The binder covers a patch of the chromosome segregation protein ParM, from Gammaproteobacteria, where several helices meet a loop. Hydrophobic side chains lie along the helices, with charged ones around them, and the loop carries a proline followed by basic and acidic residues. Every structure and outcome here is a computed prediction, and none comes from an assay.

The target sequence: MVKTRFSRNQNDALFILALLETKQFNGAVPVAKMRTMISQPRDGELDASNFRKSLHALEDKGCIELLRARDLSLAAKLTRVGRHQAAKVYRERTGKELDVPPVDDEQMTIFDNED

The starting binder, a nanobody: QVQLVESGGGLVQPGGSLRLSCAASGINIRFLRVGWYRQAPGKQRELVARSNADGSTNYADSVKGRFTISRDNDKSTVYLQMNSLKPEDTAVYYCNILVLNVELLTWEDSWGQGTQVTVSS

Predicted starting complex, target first:
Amino acid sequence: MVKTRFSRNQNDALFILALLETKQFNGAVPVAKMRTMISQPRDGELDASNFRKSLHALEDKGCIELLRARDLSLAAKLTRVGRHQAAKVYRERTGKELDVPPVDDEQMTIFDNED
Amino acid sequence: QVQLVESGGGLVQPGGSLRLSCAASGINIRFLRVGWYRQAPGKQRELVARSNADGSTNYADSVKGRFTISRDNDKSTVYLQMNSLKPEDTAVYYCNILVLNVELLTWEDSWGQGTQVTVSS
């Protein structure tokens, strides 16, 4: 059985999305904000194009959904599948189990209004 | 709560060596930027050495080739090996870890209380 691999950028993205879901109850997170947050503990800023390619690959794996905001910027949110990997990353980094509240499927972030 | 406790400072002759340790409790440092800063009397705190989350390192020019930062992620401990010490290395050395504030979605510096290093004959 071939094991699904996740890059460091992808696991960092999953971690941030998991954290934000526990804080915001629901939501798509701007990709630019994710990139900035992931870059700060590194030696330099992640290339925006390469980061977006990493997120598209993560979407192809079924782990996130990429959405366009009103200003055409890209945002991301976890899928049910993505929460499985995000929970593993969260446990590895924090030592705690992911405590994600139920998602109200009638409430979306402002990014969902761009449809 | 993150707590940082430095040790290993002291008085040493020029040309000597010291190894500083920083025990970080309450945090997994594997994915974090960690570092050492120093502050001599009357001077501003300056970066000495940094180990970034991507595995890269940075050193102040004044310590390159003499100091080595390392970490043991399993023990949540950061080290600074200081060789060929000079009187101008005399300072309080502070451990630093960049920690994510999940409320504000910002990275914030966490600091130890410091350990004195004195290089004199």

Numbering runs sequentially along each chain, without an antibody scheme. Every mutation is in the binder, and each step starts from the best design so far.

## Positions 33 and 105

Would R to W at position 33, with L to E at position 105, make the binder better? Probably not; it looks far worse. In the starting design, R33 in CDR1 rests on the target's P41, and L105 in CDR3 on its L20. The variant cannot be placed reliably on the target. A bulky ring or a charge beside leucine could each be responsible.

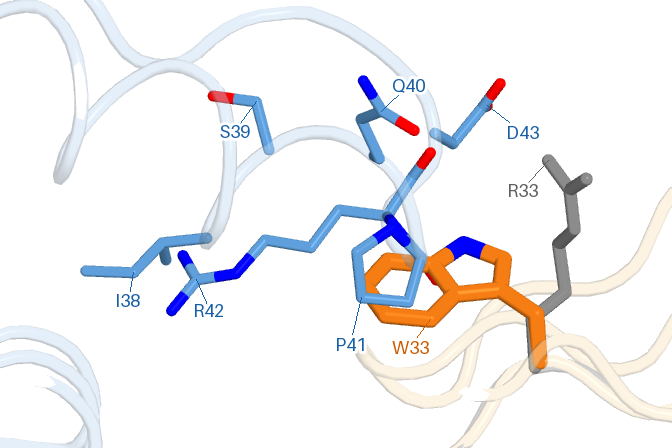
R to W at position 33, overlaid on the earlier pose near target Q40, P41 and R42, with the old side chain gray, the new one orange and the target blue. The close-ups each come from a single predicted structure, whose polar contacts are dashed; the description keeps to bonds found in a majority of the models.

## Positions 53 and 105

What do A to M at position 53 and L to D at position 105 do to binding? They reduce it sharply in the prediction, again leaving no dependable pose. A53 in CDR2 sits against the target's P41, and its backbone hydrogen-bonds to both P41 and R8. Methionine may crowd that spot, while aspartate seems a poor partner for the target's L20.

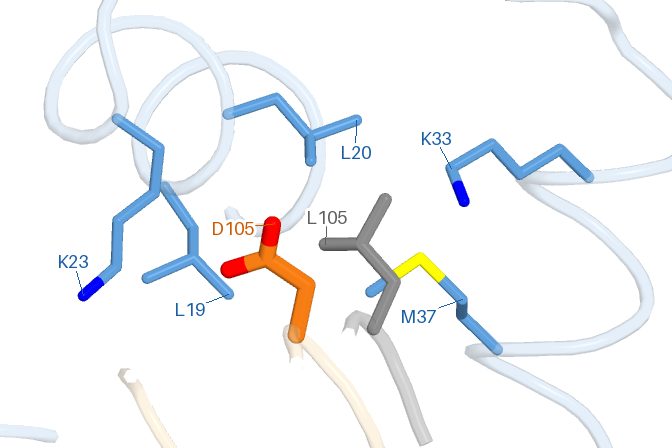
L to D at position 105, near target L19, L20 and K23.

## Positions 31 and 105

Which way do F to L at position 31 and L to Y at position 105 shift affinity? Downward; predicted affinity drops steeply. F31 in CDR1 lies against the target's E92 and R93. Leucine gives up that flat ring, and tyrosine adds bulk near L20, but no trustworthy pose emerges to show which matters.

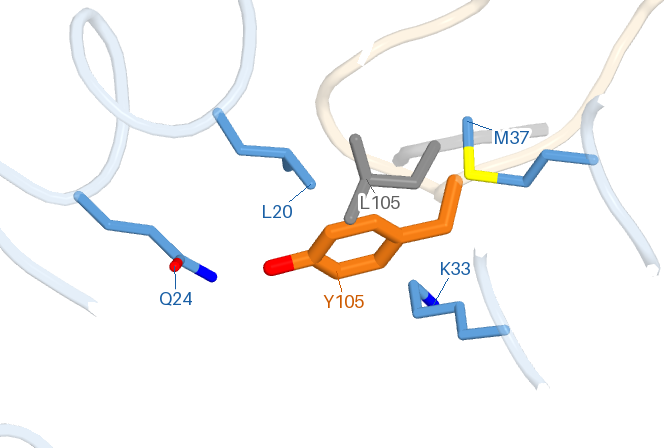
L to Y at position 105, overlaid on the earlier pose near target L20, Q24 and M37.

## Positions 33 and 55

Do R to L at position 33 and G to S at position 55 make a weaker binder? Yes, a much weaker one is predicted. Leucine still touches the target's P41, and position 55 makes no lasting contact either way, but the binder shifts. Its N28 and F31 lose the target's E92, and N52 leaves R42. Fresh contacts with the target's F15, R93 and T94 apparently fail to compensate. The starting design stays.

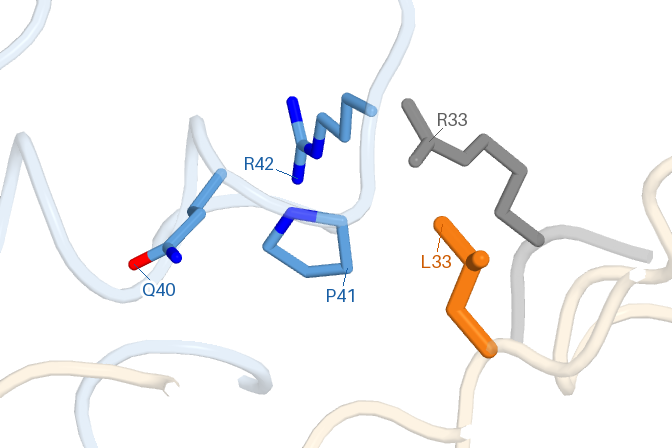
R to L at position 33, beside target Q40, P41 and R42.

## Positions 56 and 105

Are S to F at position 56 and L to I at position 105 likely to strengthen binding? Yes, likely. S56 in CDR2 only grazes the target's D43, whereas phenylalanine lies against it, and the binder's N52 gains a hydrogen bond to D43. Isoleucine keeps L20 and adds L19 and K23, so its branched shape may suit this helix better. Either mutation could be behind the gain, and both carry forward.

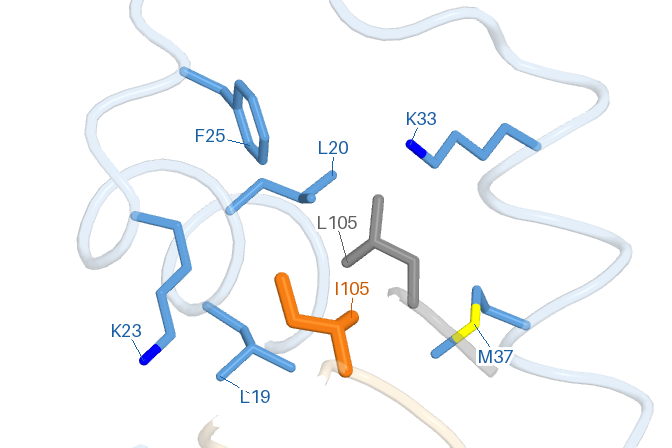
L to I at position 105, near target L19, L20 and K23.

## Positions 31 and 54

Would F to Y at position 31, with D to L at position 54, improve the binder? Probably, yes. Tyrosine keeps the ring's contacts, which by now include the target's R8 as well as E92 and R93. Leucine gives up a hydrogen bond to the backbone of D43 but lies along both R8 and R42.

The binder's R33 and R50 now form salt bridges with D43, perhaps helped by the removal of a nearby negative charge, and N52 bonds to the backbone of R42. In exchange, N52 and F56 let go of D43, and the binder's R30 loses a salt bridge to E92. This becomes the best design so far.

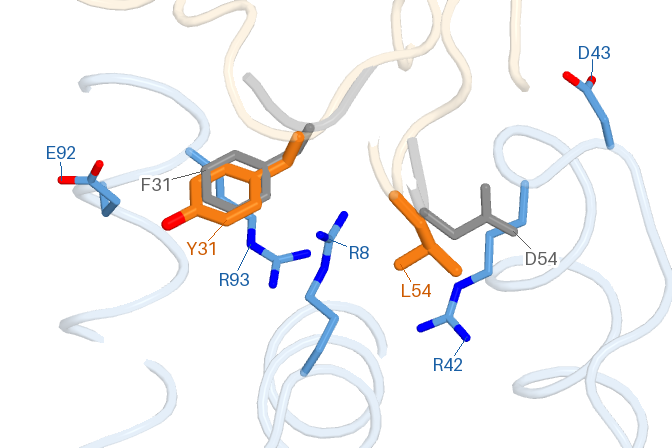
F to Y at position 31 and D to L at position 54, with target R8, R42, D43, E92 and R93.

## Positions 52 and 107

What happens to binding with N to Y at position 52 and W to F at position 107? It is predicted to fall a long way. Tyrosine touches the target's R42 and D43 but loses asparagine's bond to the R42 backbone. F56 regains D43, while the salt bridges from R33 and R50 vanish. In CDR3, phenylalanine keeps the target's Q40 and P41 but loses M37, lacking the ring NH that tryptophan offers to its backbone.

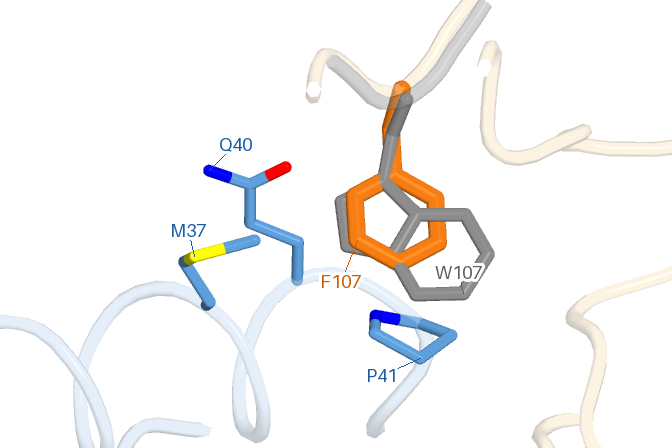
W to F at position 107, beside target M37, Q40 and P41.

## Positions 31 and 103

Where does affinity go with Y to Q at position 31 and E to Q at position 103? Far downward, by the prediction. Q31 hydrogen-bonds to the target's R8 but gives up the ring's broad contact with R8, E92 and R93. In CDR3, E103 has a backbone hydrogen bond to the target's K23, which the uncharged Q103 hardly reaches. Both losses could contribute.

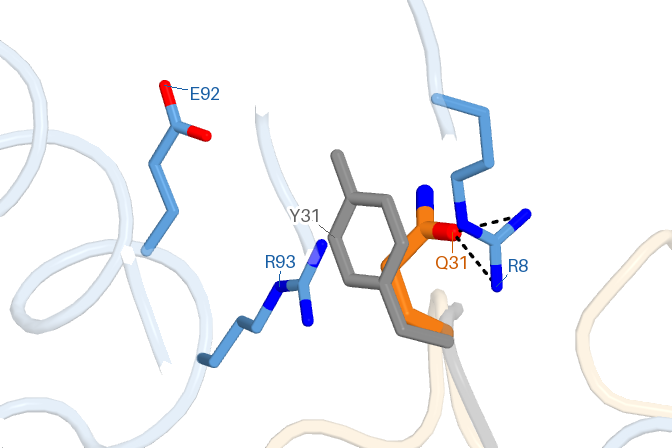
Y to Q at position 31, near target R8, E92 and R93.

## Positions 31 and 98

Might Y to S at position 31 and L to Y at position 98 weaken the binder? Yes, it is expected to be far weaker. Serine only brushes the target's R93 and leaves R8 and E92 behind. In CDR3, tyrosine adds Q40 to leucine's contact with P41, and V102 gains a backbone bond to the target's K23. Those additions may be too little to replace the ring at 31.

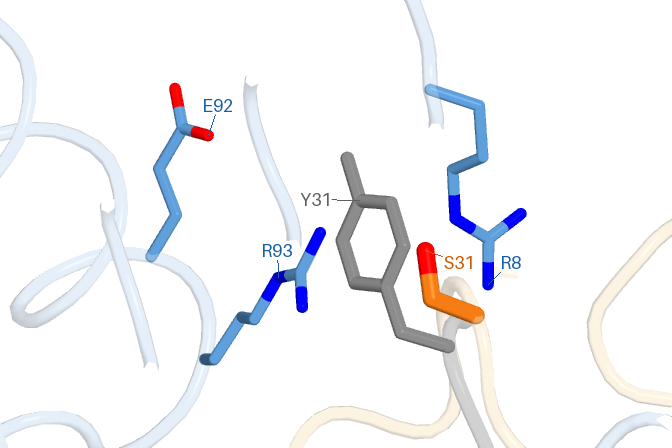
Y to S at position 31, near target R8, E92 and R93.

## Positions 31 and 53

Are Y to N at position 31 and A to G at position 53 likely to strengthen binding? No, they probably weaken it greatly. Asparagine hydrogen-bonds to the target's R8 and rests against it, but abandons E92 and R93. Glycine keeps alanine's backbone bonds yet has no methyl group to lay on P41. Hydrogen bonds seem unable to make up for the lost packing, so the step 6 design stays.

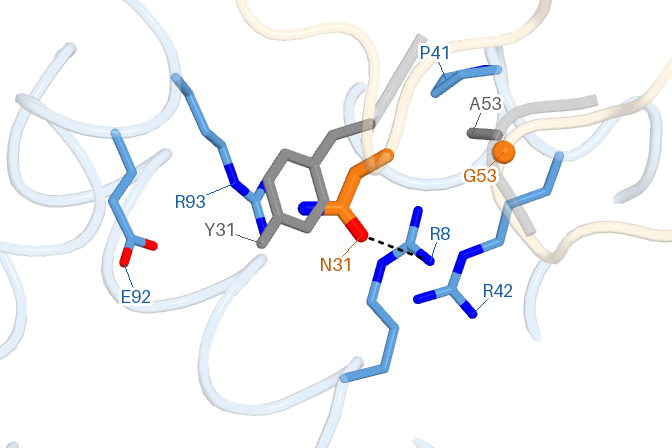
Y to N at position 31 and A to G at position 53, with target R8, P41, E92 and R93.

## Positions 56 and 102

Would F to K at position 56, with V to E at position 102, make the binder better? Probably, yes. F56 has no stable contact at this point, whereas lysine forms a salt bridge with the target's E45. Glutamate in CDR3 keeps valine's contact with L19, adding a salt bridge to K96, a hydrogen bond to Y90 and a backbone bond to K23. The binder's N52 also regains its bond to D43. Each new charge finds an opposite one, a plausible reason for the gain, and both are kept.

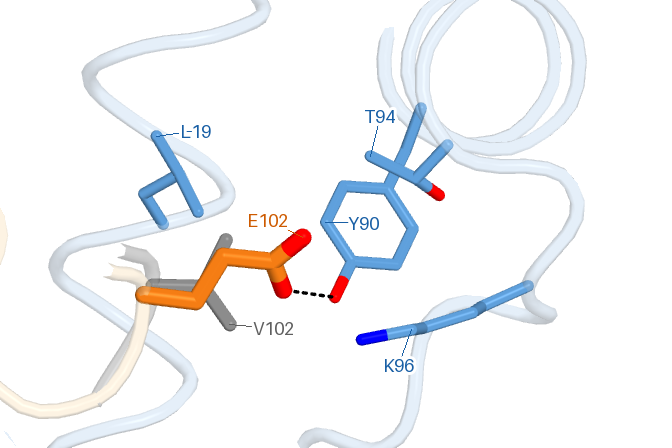
V to E at position 102, near target L19, Y90 and K96.

## Positions 102 and 105

How do E to G at position 102 and I to P at position 105 affect binding? Predicted binding is about unaltered. Glycine sheds the bonds to the target's K23, Y90 and K96 and scarcely meets L19. Proline keeps L20 and K23 and trades L19 for M37. The contacts do not explain why so much loss costs so little, and they caution against treating E102 as essential. Neither mutation is kept.

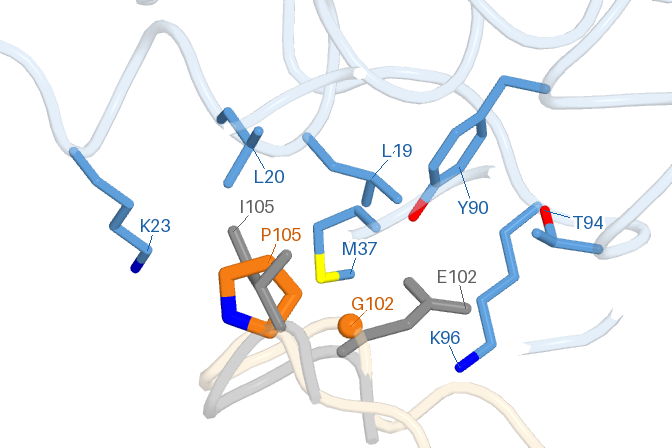
E to G at position 102 and I to P at position 105, with target L19, L20, K23, M37, Y90 and K96.

## Positions 53 and 98

In which direction do A to K at position 53 and L to W at position 98 move affinity? Downward; it likely drops a great deal. Lysine keeps P41 and finds a salt bridge with the target's D12, but loses the backbone bond to R8 and brings a positive charge close to R93. The binder's Y31 also comes off R8. Tryptophan adds Q40 to the P41 contact, as tyrosine does here, again in a design that fares poorly.

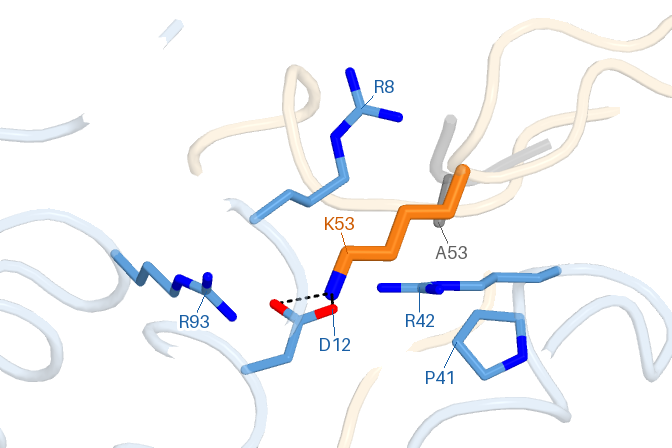
A to K at position 53, among target R8, D12, P41 and R93.

## Positions 52 and 54

Is the binder weaker with N to F at position 52 and L to Q at position 54? Yes, far weaker in the prediction. Phenylalanine touches the target's R42 and D43 but cannot make asparagine's hydrogen bonds, and glutamine keeps R42 while losing R8. The binder's L98 picks up Q40, but the salt bridges from R33, R50 and K56 all go. As with tyrosine, a ring at 52 may disrupt this polar network.

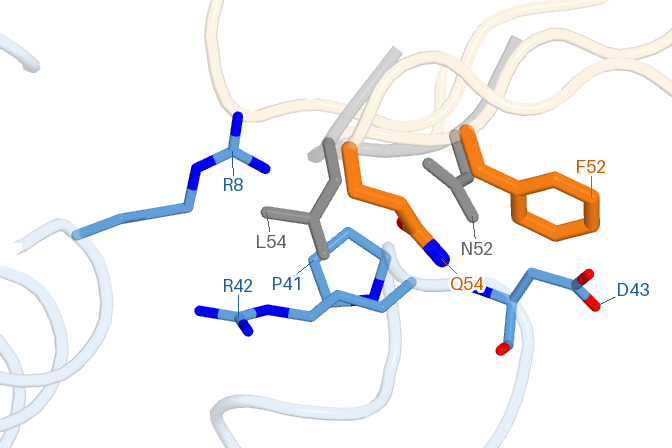
N to F at position 52 and L to Q at position 54, with target R8, R42 and D43.

## Positions 31 and 56

Are Y to L at position 31 and K to F at position 56 likely to strengthen binding? No, they probably weaken it. Leucine retains the target's R8 and R93 but loses E92, which Y31 now both touches and hydrogen-bonds to. Phenylalanine gives up the E45 salt bridge and finds no steady partner, and the binder's N52 loses its bond to D43.

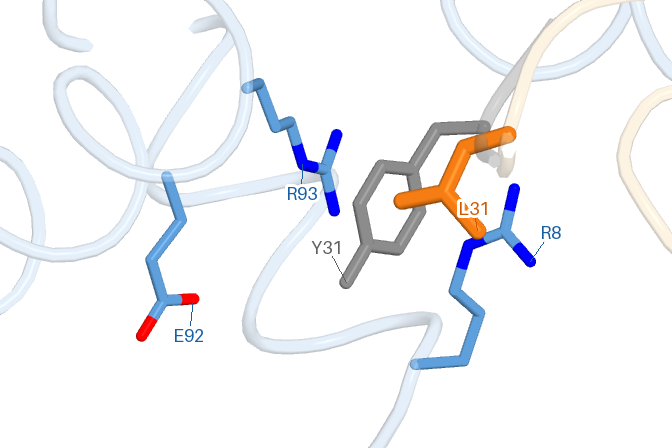
Y to L at position 31, near target R8, E92 and R93.

## Positions 33 and 102

Would R to Y at position 33, with E to Y at position 102, improve the binder? Probably not; it looks far worse. Y33 stays on the target's P41 but loses the salt bridge to D43. Y102 keeps L19 and K23 and adds T94, while losing Y90 and K96. Since a variant with glycine at 102 holds up without those bonds, the missing arginine or the added bulk is the likelier cause.

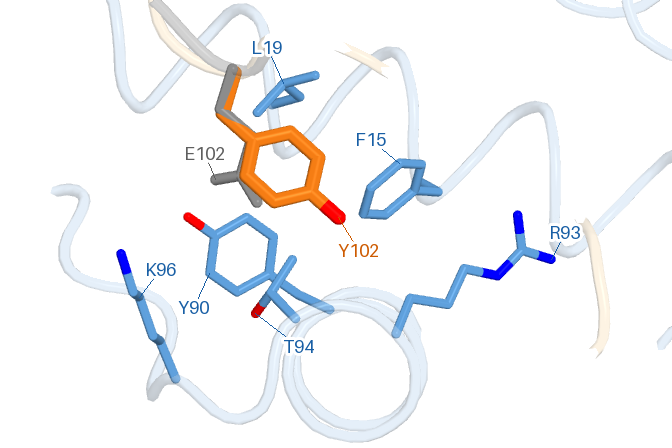
E to Y at position 102, near target L19, Y90, T94 and K96.

## What this target wants

The best design overall comes from step 11 and is predicted to bind far better than the start, with a confidently modelled interface. It carries Y31, L54, K56, E102 and I105.

The final sequence: QVQLVESGGGLVQPGGSLRLSCAASGINIRYLRVGWYRQAPGKQRELVARSNALGKTNYADSVKGRFTISRDNDKSTVYLQMNSLKPEDTAVYYCNILVLNEELITWEDSWGQGTQVTVSS

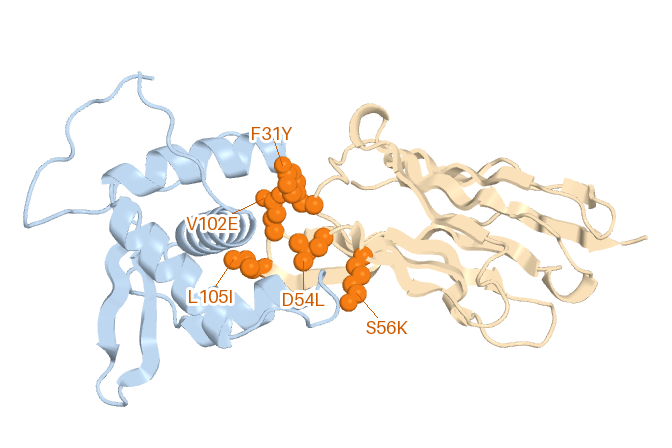
The final complex, with the target pale blue, the binder pale orange and side chains that differ from the start as orange spheres.

Because mutations come in pairs, the lesson at any one position is an inference. The predictions favor an aromatic ring at binder position 31, spanning the target's R8, E92 and R93. Around the target's P41, they favor a small alanine at 53, leucine at 98 and tryptophan at 107, which also bonds to the backbone of M37. The rest of that target loop suits asparagine at 52, leucine at 54, and positive charges at 33, 50 and 56 facing D43 and E45.

Along the target's L19, L20 and K23, the predictions favor a compact hydrophobic residue at 105 and glutamate at 103. Glutamate at 102 fits well but appears dispensable. They disfavor designs with acids or tyrosine at 105, rings at 52, long side chains at 53, polar nonaromatic residues at 31, or the loss of the arginine at 33.